Q: The target is large ribosomal subunit protein uL24: MQIRKGDTVVVISGKDKGKVGTVLRAIPKANKVVVEGVNVQTKHAKATRTSASEIKHIEGPIDASNVMFYEKDSKQGVRLGTKIENGKKVRYSKKTNAVVD

The starting design is an antibody Fv: VH: QVQLVQSGAEVKKPGASVKVSCKASGYEINEHMMNWMRQAPGQGLEWMGWIFPVIDETTYADKFQGRVTFTLDTSISTAYMELSRLRSDDTAVYYCARGNVDHGQALDYWGQGTLVTVSS VL: DVVMTQSPLSLPVTLGQPASISCRSSQSLLDGDGNNYLHWYLQKPGQSPQLLIYLGSNRYSGVPDRFSGSGSGTDFTLKISRVEAEDVGVYYCMQSLNDLRTFGQGTKLEIK

Here is the predicted structure of the unmutated complex.
């Protein structure tokens, strides 16, 4: 899984298709990601000593195959490759060949 | 303000092709899907498909598969719909409309429509 | 494929009276996010369609508050609390839960 926490991604399938958001969490073992504003679930949060009960909207995980890395400058979803640059392993856009790290 | 401006009316013979343009202003055309609909005289709205500009993906309704092509030129903020092998029953007003990604893909802005008349 | 069925197809209404339009889908449009992926449009005579209600019940910007959407899952209703002459036209529901878009047949609202 080449998508990492902090990446900007675009959703490429399902009801949230077209949404752009930041990866809040990556779950490599399940091949899933949590993306800001994507797959928002409605949860009833119980009252605590310091807050009333409330309805919360929390992002659920989605399959990492349902997103692409979003290249902000071109406003395009891109596939990533890996290469060695200056002795360092970096990710690059296969569309533009630009390093994304 | 968002605006979608379509090309002018066209008269075509059966067997020809037509290419309708839809110029977007007031937003970045890559930010939302572009949908295409048509409406035959006196009939309801018929969805033809969409183009997802971010990855150049298209989806066509089954009825139009093999006859329709959606394209986009981001440098001039213009989407295109091309329909080939025209028949008289393709006579309709053709609309582009923006699917709003934040509103569940509701079609919030529509072009003014382009009448395509197919007659011999 | 999701099939959208509107009723009635023709709706004559007296000015100032309420109107109600039904839309039924062959599959639930309710998602886990609490939204119904169902939208309402009005096409006034000689005009392009315009968005009225998105995600089941949200009034689009500039739409008068006499319009309201309700319902959930498979059954949806558009209500006009007091019909005005400018409300004449054809009303469509549309679903967007999957990759396809499906319109209802349309409901023609007329002043009798």
């Amino acid at each position: 899984m080449q998508i990492r926490k902090g990446d900007t991604v675009v959703v490429i399938s399902g009801k949230d298709k077209g949404k752009v958001g930041t990866v809040l969490r990556a779950i490599p073992k399940a091949n899933k990601v949590v993306v800001e504003g994507v797959n928002v679930q409605t949860k009833h949060a119980k009252a605590t000593r310091t807050s009333a009960s409330e309805i919360k909207h929390i992002e659920g995980p989605i399959d990492a195959s349902n997103v692409m890395f979003y290249e902000k400058d071109s406003k395009q979803g891109v596939r990533l490759g890996t290469k060695i640059e200056n002795g360092k392993k970096v990710r690059y856009s296969k569309k533009t060949n630009a390093v994304v790290d | 303000q968002v605006q979608l401006v379509q090309s002018g009316a066209e008269v075509k013979k059966p067997g020809a092709s037509v290419k309708v343009s839809c110029k977007a202003s007031g937003y970045e055309i890559n930010e939302h899907m572009m949908n295409w609909m048509r409406q035959a005289p006196g009939q309801g709205l018929e969805w033809m498909g969409w183009i997802f500009p971010v990855i150049d993906e298209t989806t066509y309704a089954d009825k139009f598969q093999g006859r329709v092509t959606f394209t986009l030129d981001t440098s001039i903020s213009t989407a295109y719909m091309e329909l080939s092998r025209l028949r008289s029953d393709d006579t309709a007003v053709y609309y582009c409309a923006r699917g709003n990604v934040d509103h569940g893909q509701a079609l919030d802005y529509w072009g003014q429509g382009t009448l395509v008349t197919v007659s011999s | 494929d999701v099939v959208m069925t509107q009723s009635p197809l023709s709706l004559p209404v007296t000015l100032g009276q309420p109107a109600s339009i039904s839309c039924r889908s062959s599959q639930s449009l309710l998602d886990g996010d609490g939204n119904n992926y169902l939208h309402w449009y009005l096409q006034k005579p000689g005009q392009s369609p315009q968005l009225l209600i998105y995600l089941g019940s949200n009034r689009y910007s500039g739409v008068p508050d006499r319009f309201s959407g309700s319902g959930s899952g498979t059954d949806f209703t558009l209500k006009i609390s007091r019909v005005e002459a400018e409300d004449v036209g054809v009303y469509y529901c549309m679903q967007s839960l999957n990759d396809l878009r499906t319109f209802g047949q349309g409901t023609k609202l007329e002043i009798k």

How does it sit on the target?

A: With each chain numbered sequentially, heavy-chain Met33, Trp50 and Phe52 surround target Lys17, which forms salt bridges with heavy-chain Glu57 and light-chain Asp99. Heavy-chain Val54 and Ile55 cover a largely hydrophobic patch including target Val10, Ile12, Met68 and Tyr70, while the light-chain CDR-L1 loop holds target Lys15. All structures here are predicted, and every binding outcome is computed from them rather than measured.

Q: Does heavy-chain Phe52 to Asp sacrifice binding strength?

A: Yes, predicted strength is sacrificed. This CDR-H2 ring lies against target Lys17 and Gly18, and the variant cannot be placed reliably. A negative charge near lysine apparently cannot replace a broad nonpolar surface.

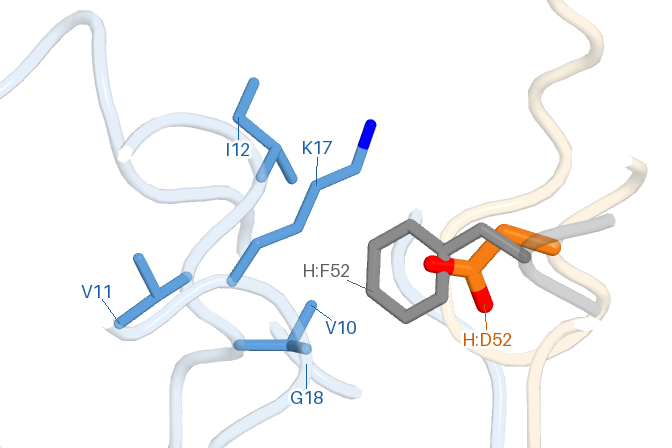
Heavy-chain Phe52 to Asp, with the old side chain gray, the new one orange, and target residues including Lys17 and Gly18 blue. In every panel, a dashed line is a polar contact in that particular model; the text follows the consensus of the predictions, so the two can differ.

Q: Suppose light-chain Gly34 to Ala and Tyr37 to His are introduced together. What happens to binding?

A: It is predicted to weaken. In CDR-L1, Gly34 grazes target Thr42 and Tyr37 rests against target Lys15. The variant's position is uncertain, and this trial cannot separate the two substitutions.

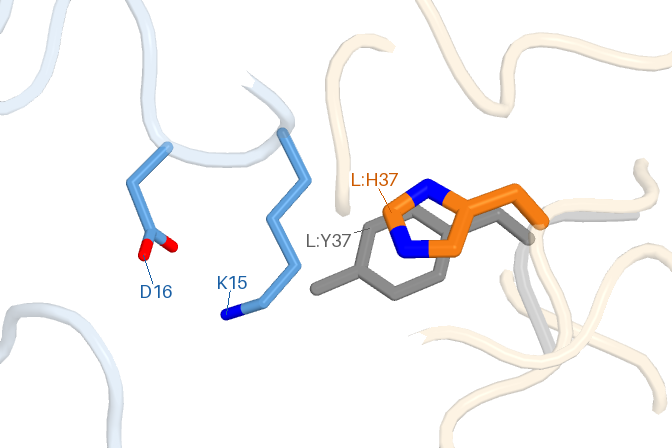
Light-chain Tyr37 to His, laid onto the earlier design's pose, near target Lys15 and Asp16.

Q: Is heavy-chain Glu31 to Gln a neutral change as far as binding goes?

A: Yes, neutral in the prediction. Glu31 in CDR-H1 hardly reaches target Lys75, whereas Gln lies against it and hydrogen-bonds to its backbone and to target Tyr70. Contacts also shift around heavy-chain Ile55, which leaves target Met68. The new bonds bring no clear advantage, so Glu stays.

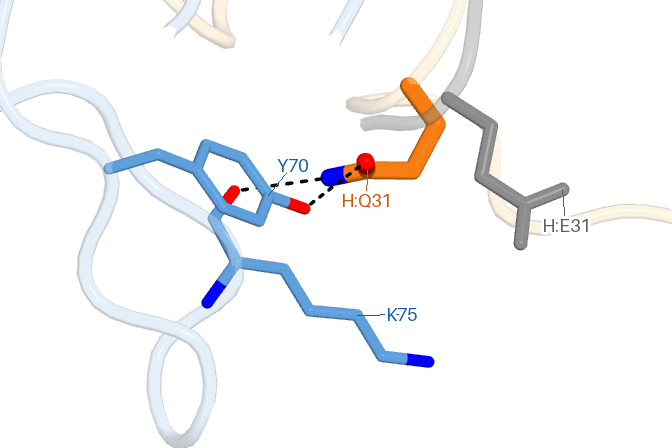
Heavy-chain Glu31 to Gln beside target Tyr70 and Lys75.

Q: In the computational model, does light-chain Tyr37 to Gln tighten or loosen the complex?

A: It loosens the modelled complex, leaving no dependable pose. With Tyr37 changed alone, the result suggests that its ring usefully supports the hydrocarbon stem of target Lys15.

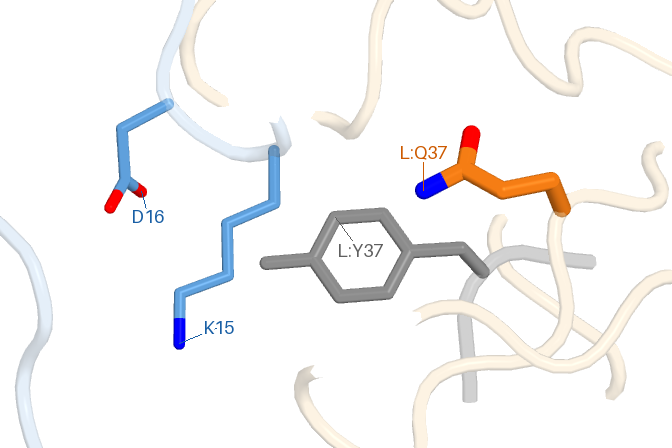
Light-chain Tyr37 to Gln near target Lys15 and Asp16.

Q: In what direction, if any, do light-chain Asp31 to Ala and Tyr37 to Leu together move binding?

A: Downward, by prediction. Both original residues contact target Lys15, with Asp31 forming a salt bridge. The variant has no trustworthy placement, and losing the charge, the ring or both could be responsible.

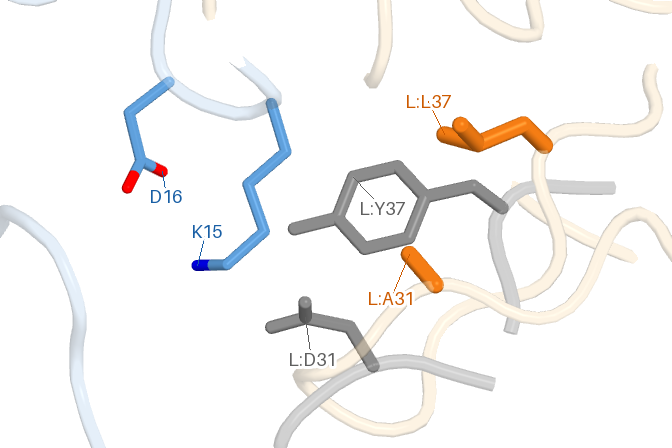
Light-chain Asp31 to Ala and Tyr37 to Leu near target Lys15 and Asp16.

Q: Does the heavy-chain Val101 to Asp variant outperform the best design so far?

A: No, it is predicted to underperform. Val101 in CDR-H3 sits against target Gly18 and Lys19, and no clear arrangement emerges with Asp. Stripping water from a carboxylate may cost more here than the nearby lysine repays.

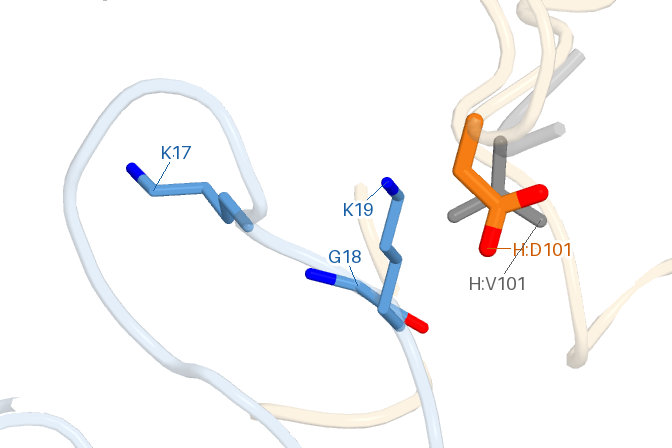
Heavy-chain Val101 to Asp beside target Lys17, Gly18 and Lys19.

Q: Does pairing heavy-chain Met33 to Asp with light-chain Leu97 to Glu sacrifice binding strength?

A: Yes, computed strength falls. Met33 in CDR-H1 leans on target Lys17, while Leu97 in CDR-L3 just brushes target Lys15. The variant's fit is unresolved, and either exchange of a nonpolar side chain for an acid could be the cause.

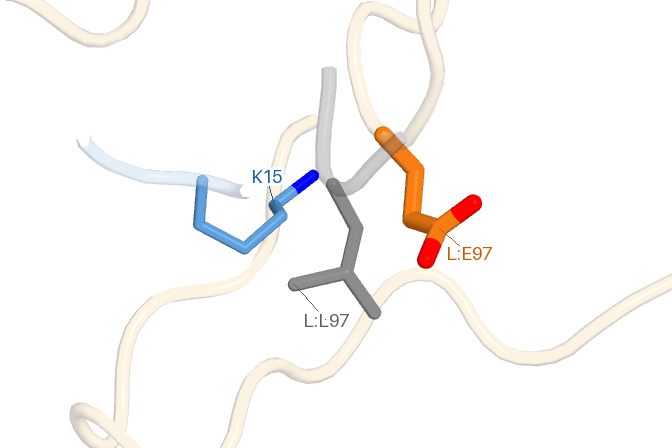
Light-chain Leu97 to Glu near target Lys15.

Q: Suppose heavy-chain Ile55 to Leu is introduced. What happens to binding?

A: It is expected to weaken. Ile55 in CDR-H2 nestles against target Ile12 and Met68, and the Leu variant finds no convincing pose. These side chains are the same size but branch differently, so shape probably matters here.

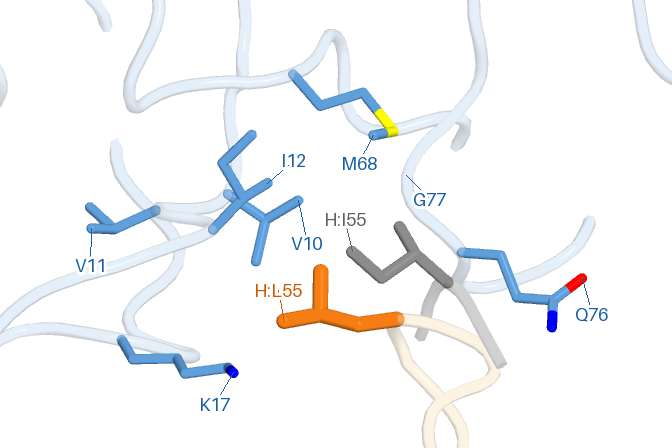
Heavy-chain Ile55 to Leu among target Val10, Ile12 and Met68.

Q: Is light-chain Asp99 to Trp a neutral change for binding?

A: Yes, it is modelled as neutral. Asp99 in CDR-L3 forms a salt bridge with target Lys17, while Trp makes no consistent contact. That bridge seems dispensable, perhaps because heavy-chain Glu57 also pairs with the lysine. Asp is retained.

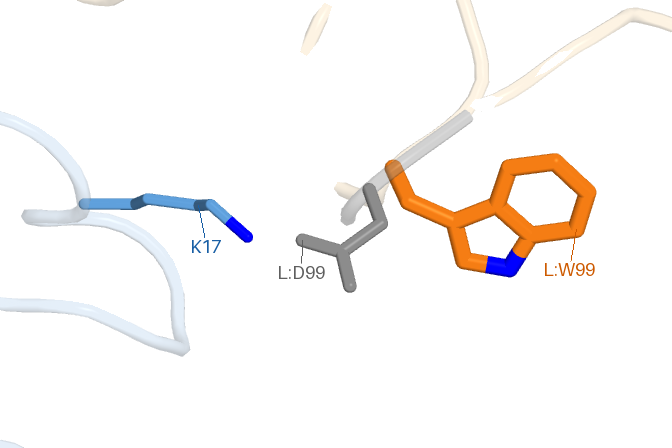
Light-chain Asp99 to Trp near target Lys17.

Q: Does heavy-chain Asn30 to Asp tighten or loosen the modelled complex?

A: It loosens it in the model. Asn30 in CDR-H1 only skims target Ser74 and Lys75, and the variant cannot be positioned with confidence. Such faint contacts do not explain the loss.

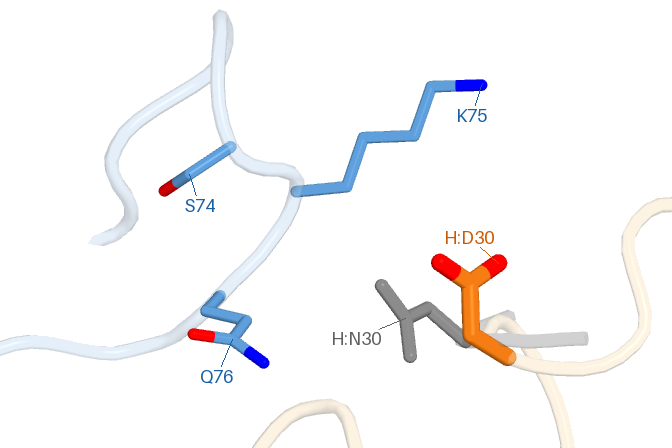
Heavy-chain Asn30 to Asp beside target Ser74, Lys75 and Gln76.

Q: In what direction, if any, does heavy-chain Asn30 to Trp move binding?

A: Predicted binding moves downward. The light contact with target Ser74 and Lys75 gives way to an uncertain pose. A bulky, rigid ring may be hard to accommodate there.

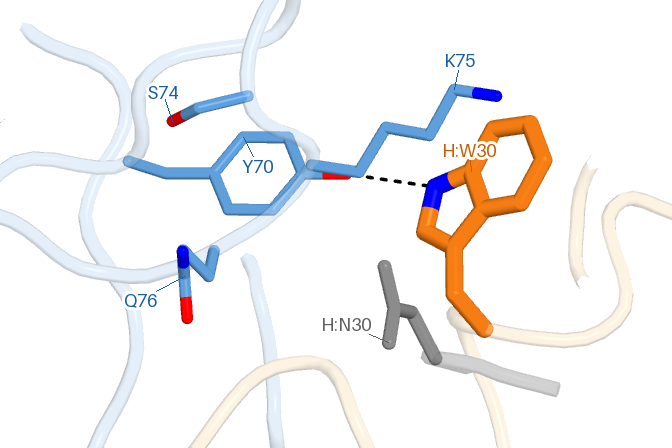
Heavy-chain Asn30 to Trp near target Tyr70, Ser74, Lys75 and Gln76.

Q: Does heavy-chain Val54 to Ala with light-chain Asp31 to Gln outperform the best design so far, still the starting one?

A: Yes, it outperforms in the prediction, and both substitutions are carried forward. In CDR-H2, Ala54 gives up valine's contacts with target Val10, Tyr70 and Gln76 but keeps the backbone hydrogen bond to target Gly77. Light-chain Gln31 stays against target Lys15 without the salt bridge.

Elsewhere, heavy-chain Asn30 gains a hydrogen bond to the target Ser74 backbone, and heavy-chain Ile55 shifts from target Met68 to Val10 and Lys17. Heavy-chain Trp50 eases off target Lys17, and light-chain Asp33 loses its bridge to target Lys15. The interface may settle more comfortably overall, but neither substitution can be credited alone.

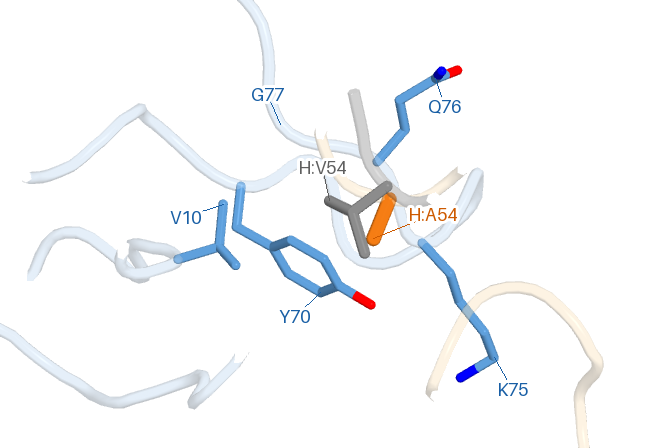
Heavy-chain Val54 to Ala among target Val10, Tyr70, Gln76 and Gly77.

Q: Does light-chain Gly32 to Ser sacrifice binding strength?

A: No, predicted strength is preserved. Gly32 in CDR-L1 now only grazes target Gln41, while Ser brushes target Lys15 and the stretch from Asn39 to Thr42. These contacts seem too slight to matter, and Gly stays.

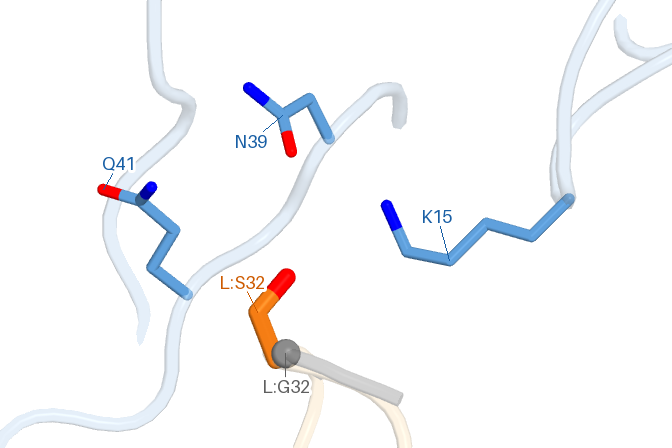
Light-chain Gly32 to Ser near target Lys15, Asn39 and Gln41.

Q: Suppose heavy-chain Trp50 to Phe is introduced. What happens to binding?

A: It is predicted to improve greatly, making this the best design so far. Either ring at this CDR-H2 position has only marginal contact with target Lys17, so direct contact does not explain the gain. Heavy-chain Ile55 returns from target Val10 and Lys17 to Met68, and light-chain Asp99 settles against target Lys17. The smaller ring may let its neighbours fit better.

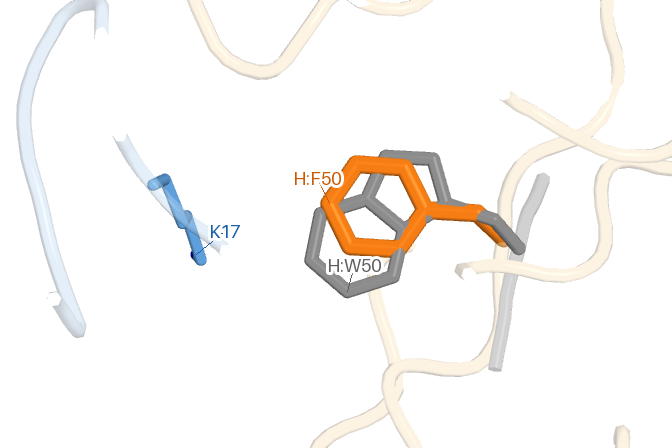
Heavy-chain Trp50 to Phe near target Lys17.

Q: Is heavy-chain Asn30 to Met a neutral change for binding?

A: No, it is computed to be beneficial, and it is kept. In the best design so far, Asn30 only skims target Ser74, Lys75 and Gln76. Met lies along the latter two, although heavy-chain Pro53 loses its backbone hydrogen bond to target Gln76. A flexible nonpolar chain may follow this surface in a way that Asp and Trp, tried on the starting design, cannot.

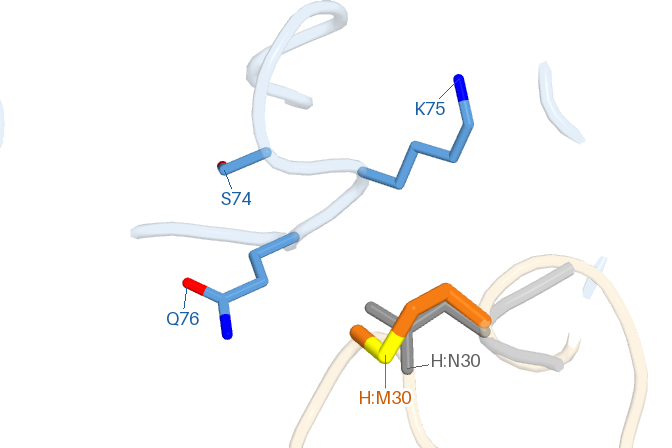
Heavy-chain Asn30 to Met beside target Ser74, Lys75 and Gln76.

Q: In the model, does heavy-chain Ile55 to Phe tighten or loosen the complex?

A: It loosens the modelled complex greatly. Ile55 fits against target Ile12 and Met68, whereas the Phe variant has no reliable placement. Together with the Leu result, this suggests that the patch needs isoleucine's shape as well as its hydrophobicity.

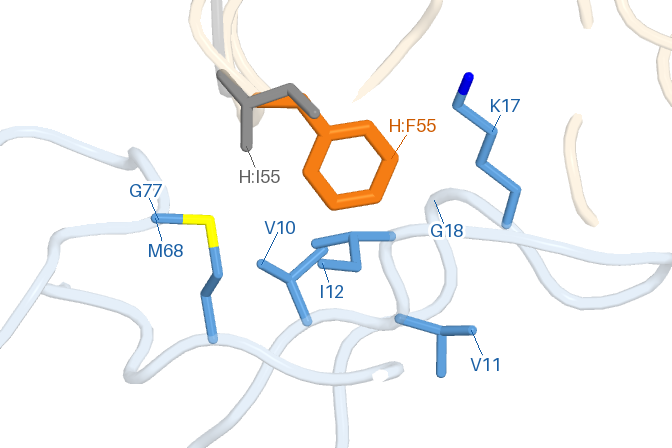
Heavy-chain Ile55 to Phe among target Val10, Ile12 and Met68.

Q: In what direction, if any, does heavy-chain Phe52 to Val move binding?

A: Downward, in the prediction. The ring covers target Lys17 and Gly18, but Val scarcely reaches the lysine. Heavy-chain Ile55 also trades target Met68 for Val10, and light-chain Asp99 sits less snugly against target Lys17. Since both Asp and Val fall short at this position, the ring's reach and flat face probably matter.

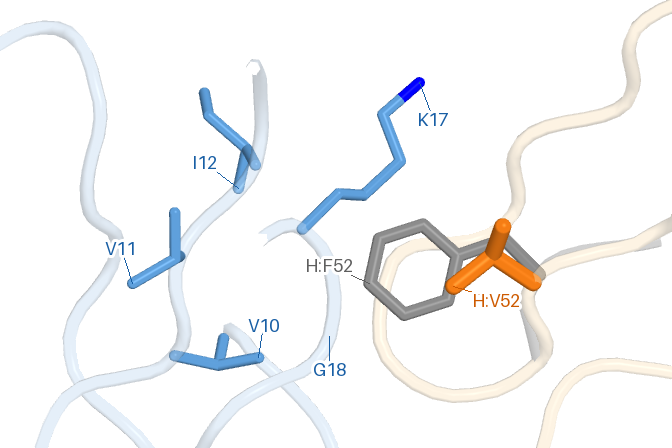
Heavy-chain Phe52 to Val beside target Lys17 and Gly18.

Q: Does the heavy-chain Ala54 to Met variant outperform the best design so far?

A: No, it is predicted to underperform. Met keeps the backbone bond to target Gly77 and adds contacts with target Val10, Val20 and Tyr70. Those contacts do not explain the decline, though the extra bulk may strain the loop's fit.

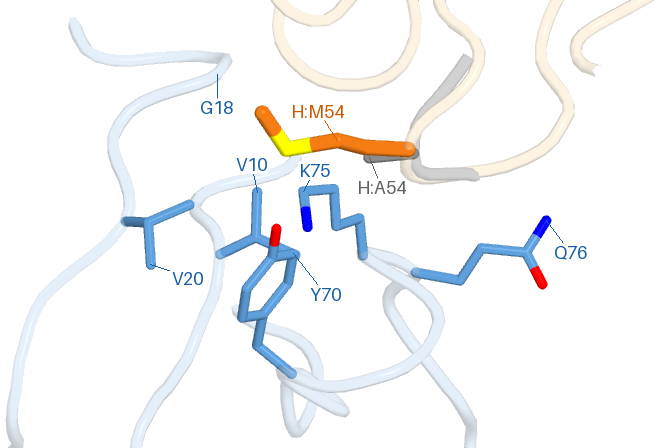
Heavy-chain Ala54 to Met among target Val10, Val20 and Tyr70.

Q: Which design is best overall?

A: It combines heavy-chain Asn30 to Met, Trp50 to Phe and Val54 to Ala with light-chain Asp31 to Gln. Its predicted binding is far better than the starting design's, and its interface is confidently modelled.

Its sequence is: VH: QVQLVQSGAEVKKPGASVKVSCKASGYEIMEHMMNWMRQAPGQGLEWMGFIFPAIDETTYADKFQGRVTFTLDTSISTAYMELSRLRSDDTAVYYCARGNVDHGQALDYWGQGTLVTVSS VL: DVVMTQSPLSLPVTLGQPASISCRSSQSLLQGDGNNYLHWYLQKPGQSPQLLIYLGSNRYSGVPDRFSGSGSGTDFTLKISRVEAEDVGVYYCMQSLNDLRTFGQGTKLEIK

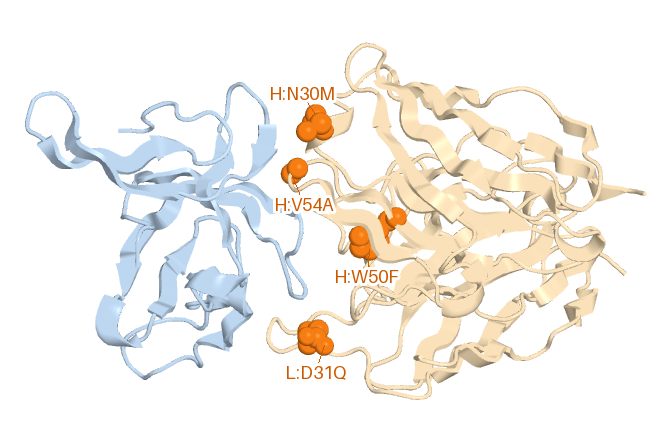
The whole final complex, with the target pale blue, the binder pale orange and side chains that differ from the start as orange spheres.

Q: What does this target want from a binder?

A: The predictions favor nonpolar surfaces along its lysines, with acids placed to meet some of the charged tips. Heavy-chain Met33 and aromatic Phe52 flank target Lys17, heavy-chain Val101 covers target Gly18 and Lys19, and light-chain Tyr37 supports target Lys15. Flexible heavy-chain Met30 follows target Lys75 and Gln76. Heavy-chain Glu31, Asp56 and Glu57 form salt bridges with target Lys75, Lys95 and Lys17, respectively.

In heavy-chain CDR-H2, the predictions favor Phe over Trp at position 50 and Ile at 55, against target Ile12 and Met68. At 54, whose backbone bonds to target Gly77, small Ala fares better than Met, though its advantage over Val is never isolated.

They argue against acids at heavy-chain positions 30, 52 and 101, Trp at heavy-chain 30, Leu or Phe at heavy-chain 55, and removing the rings of heavy-chain Phe52 or light-chain Tyr37. Overall, they favor well-fitting shapes over simply adding charge or contacts.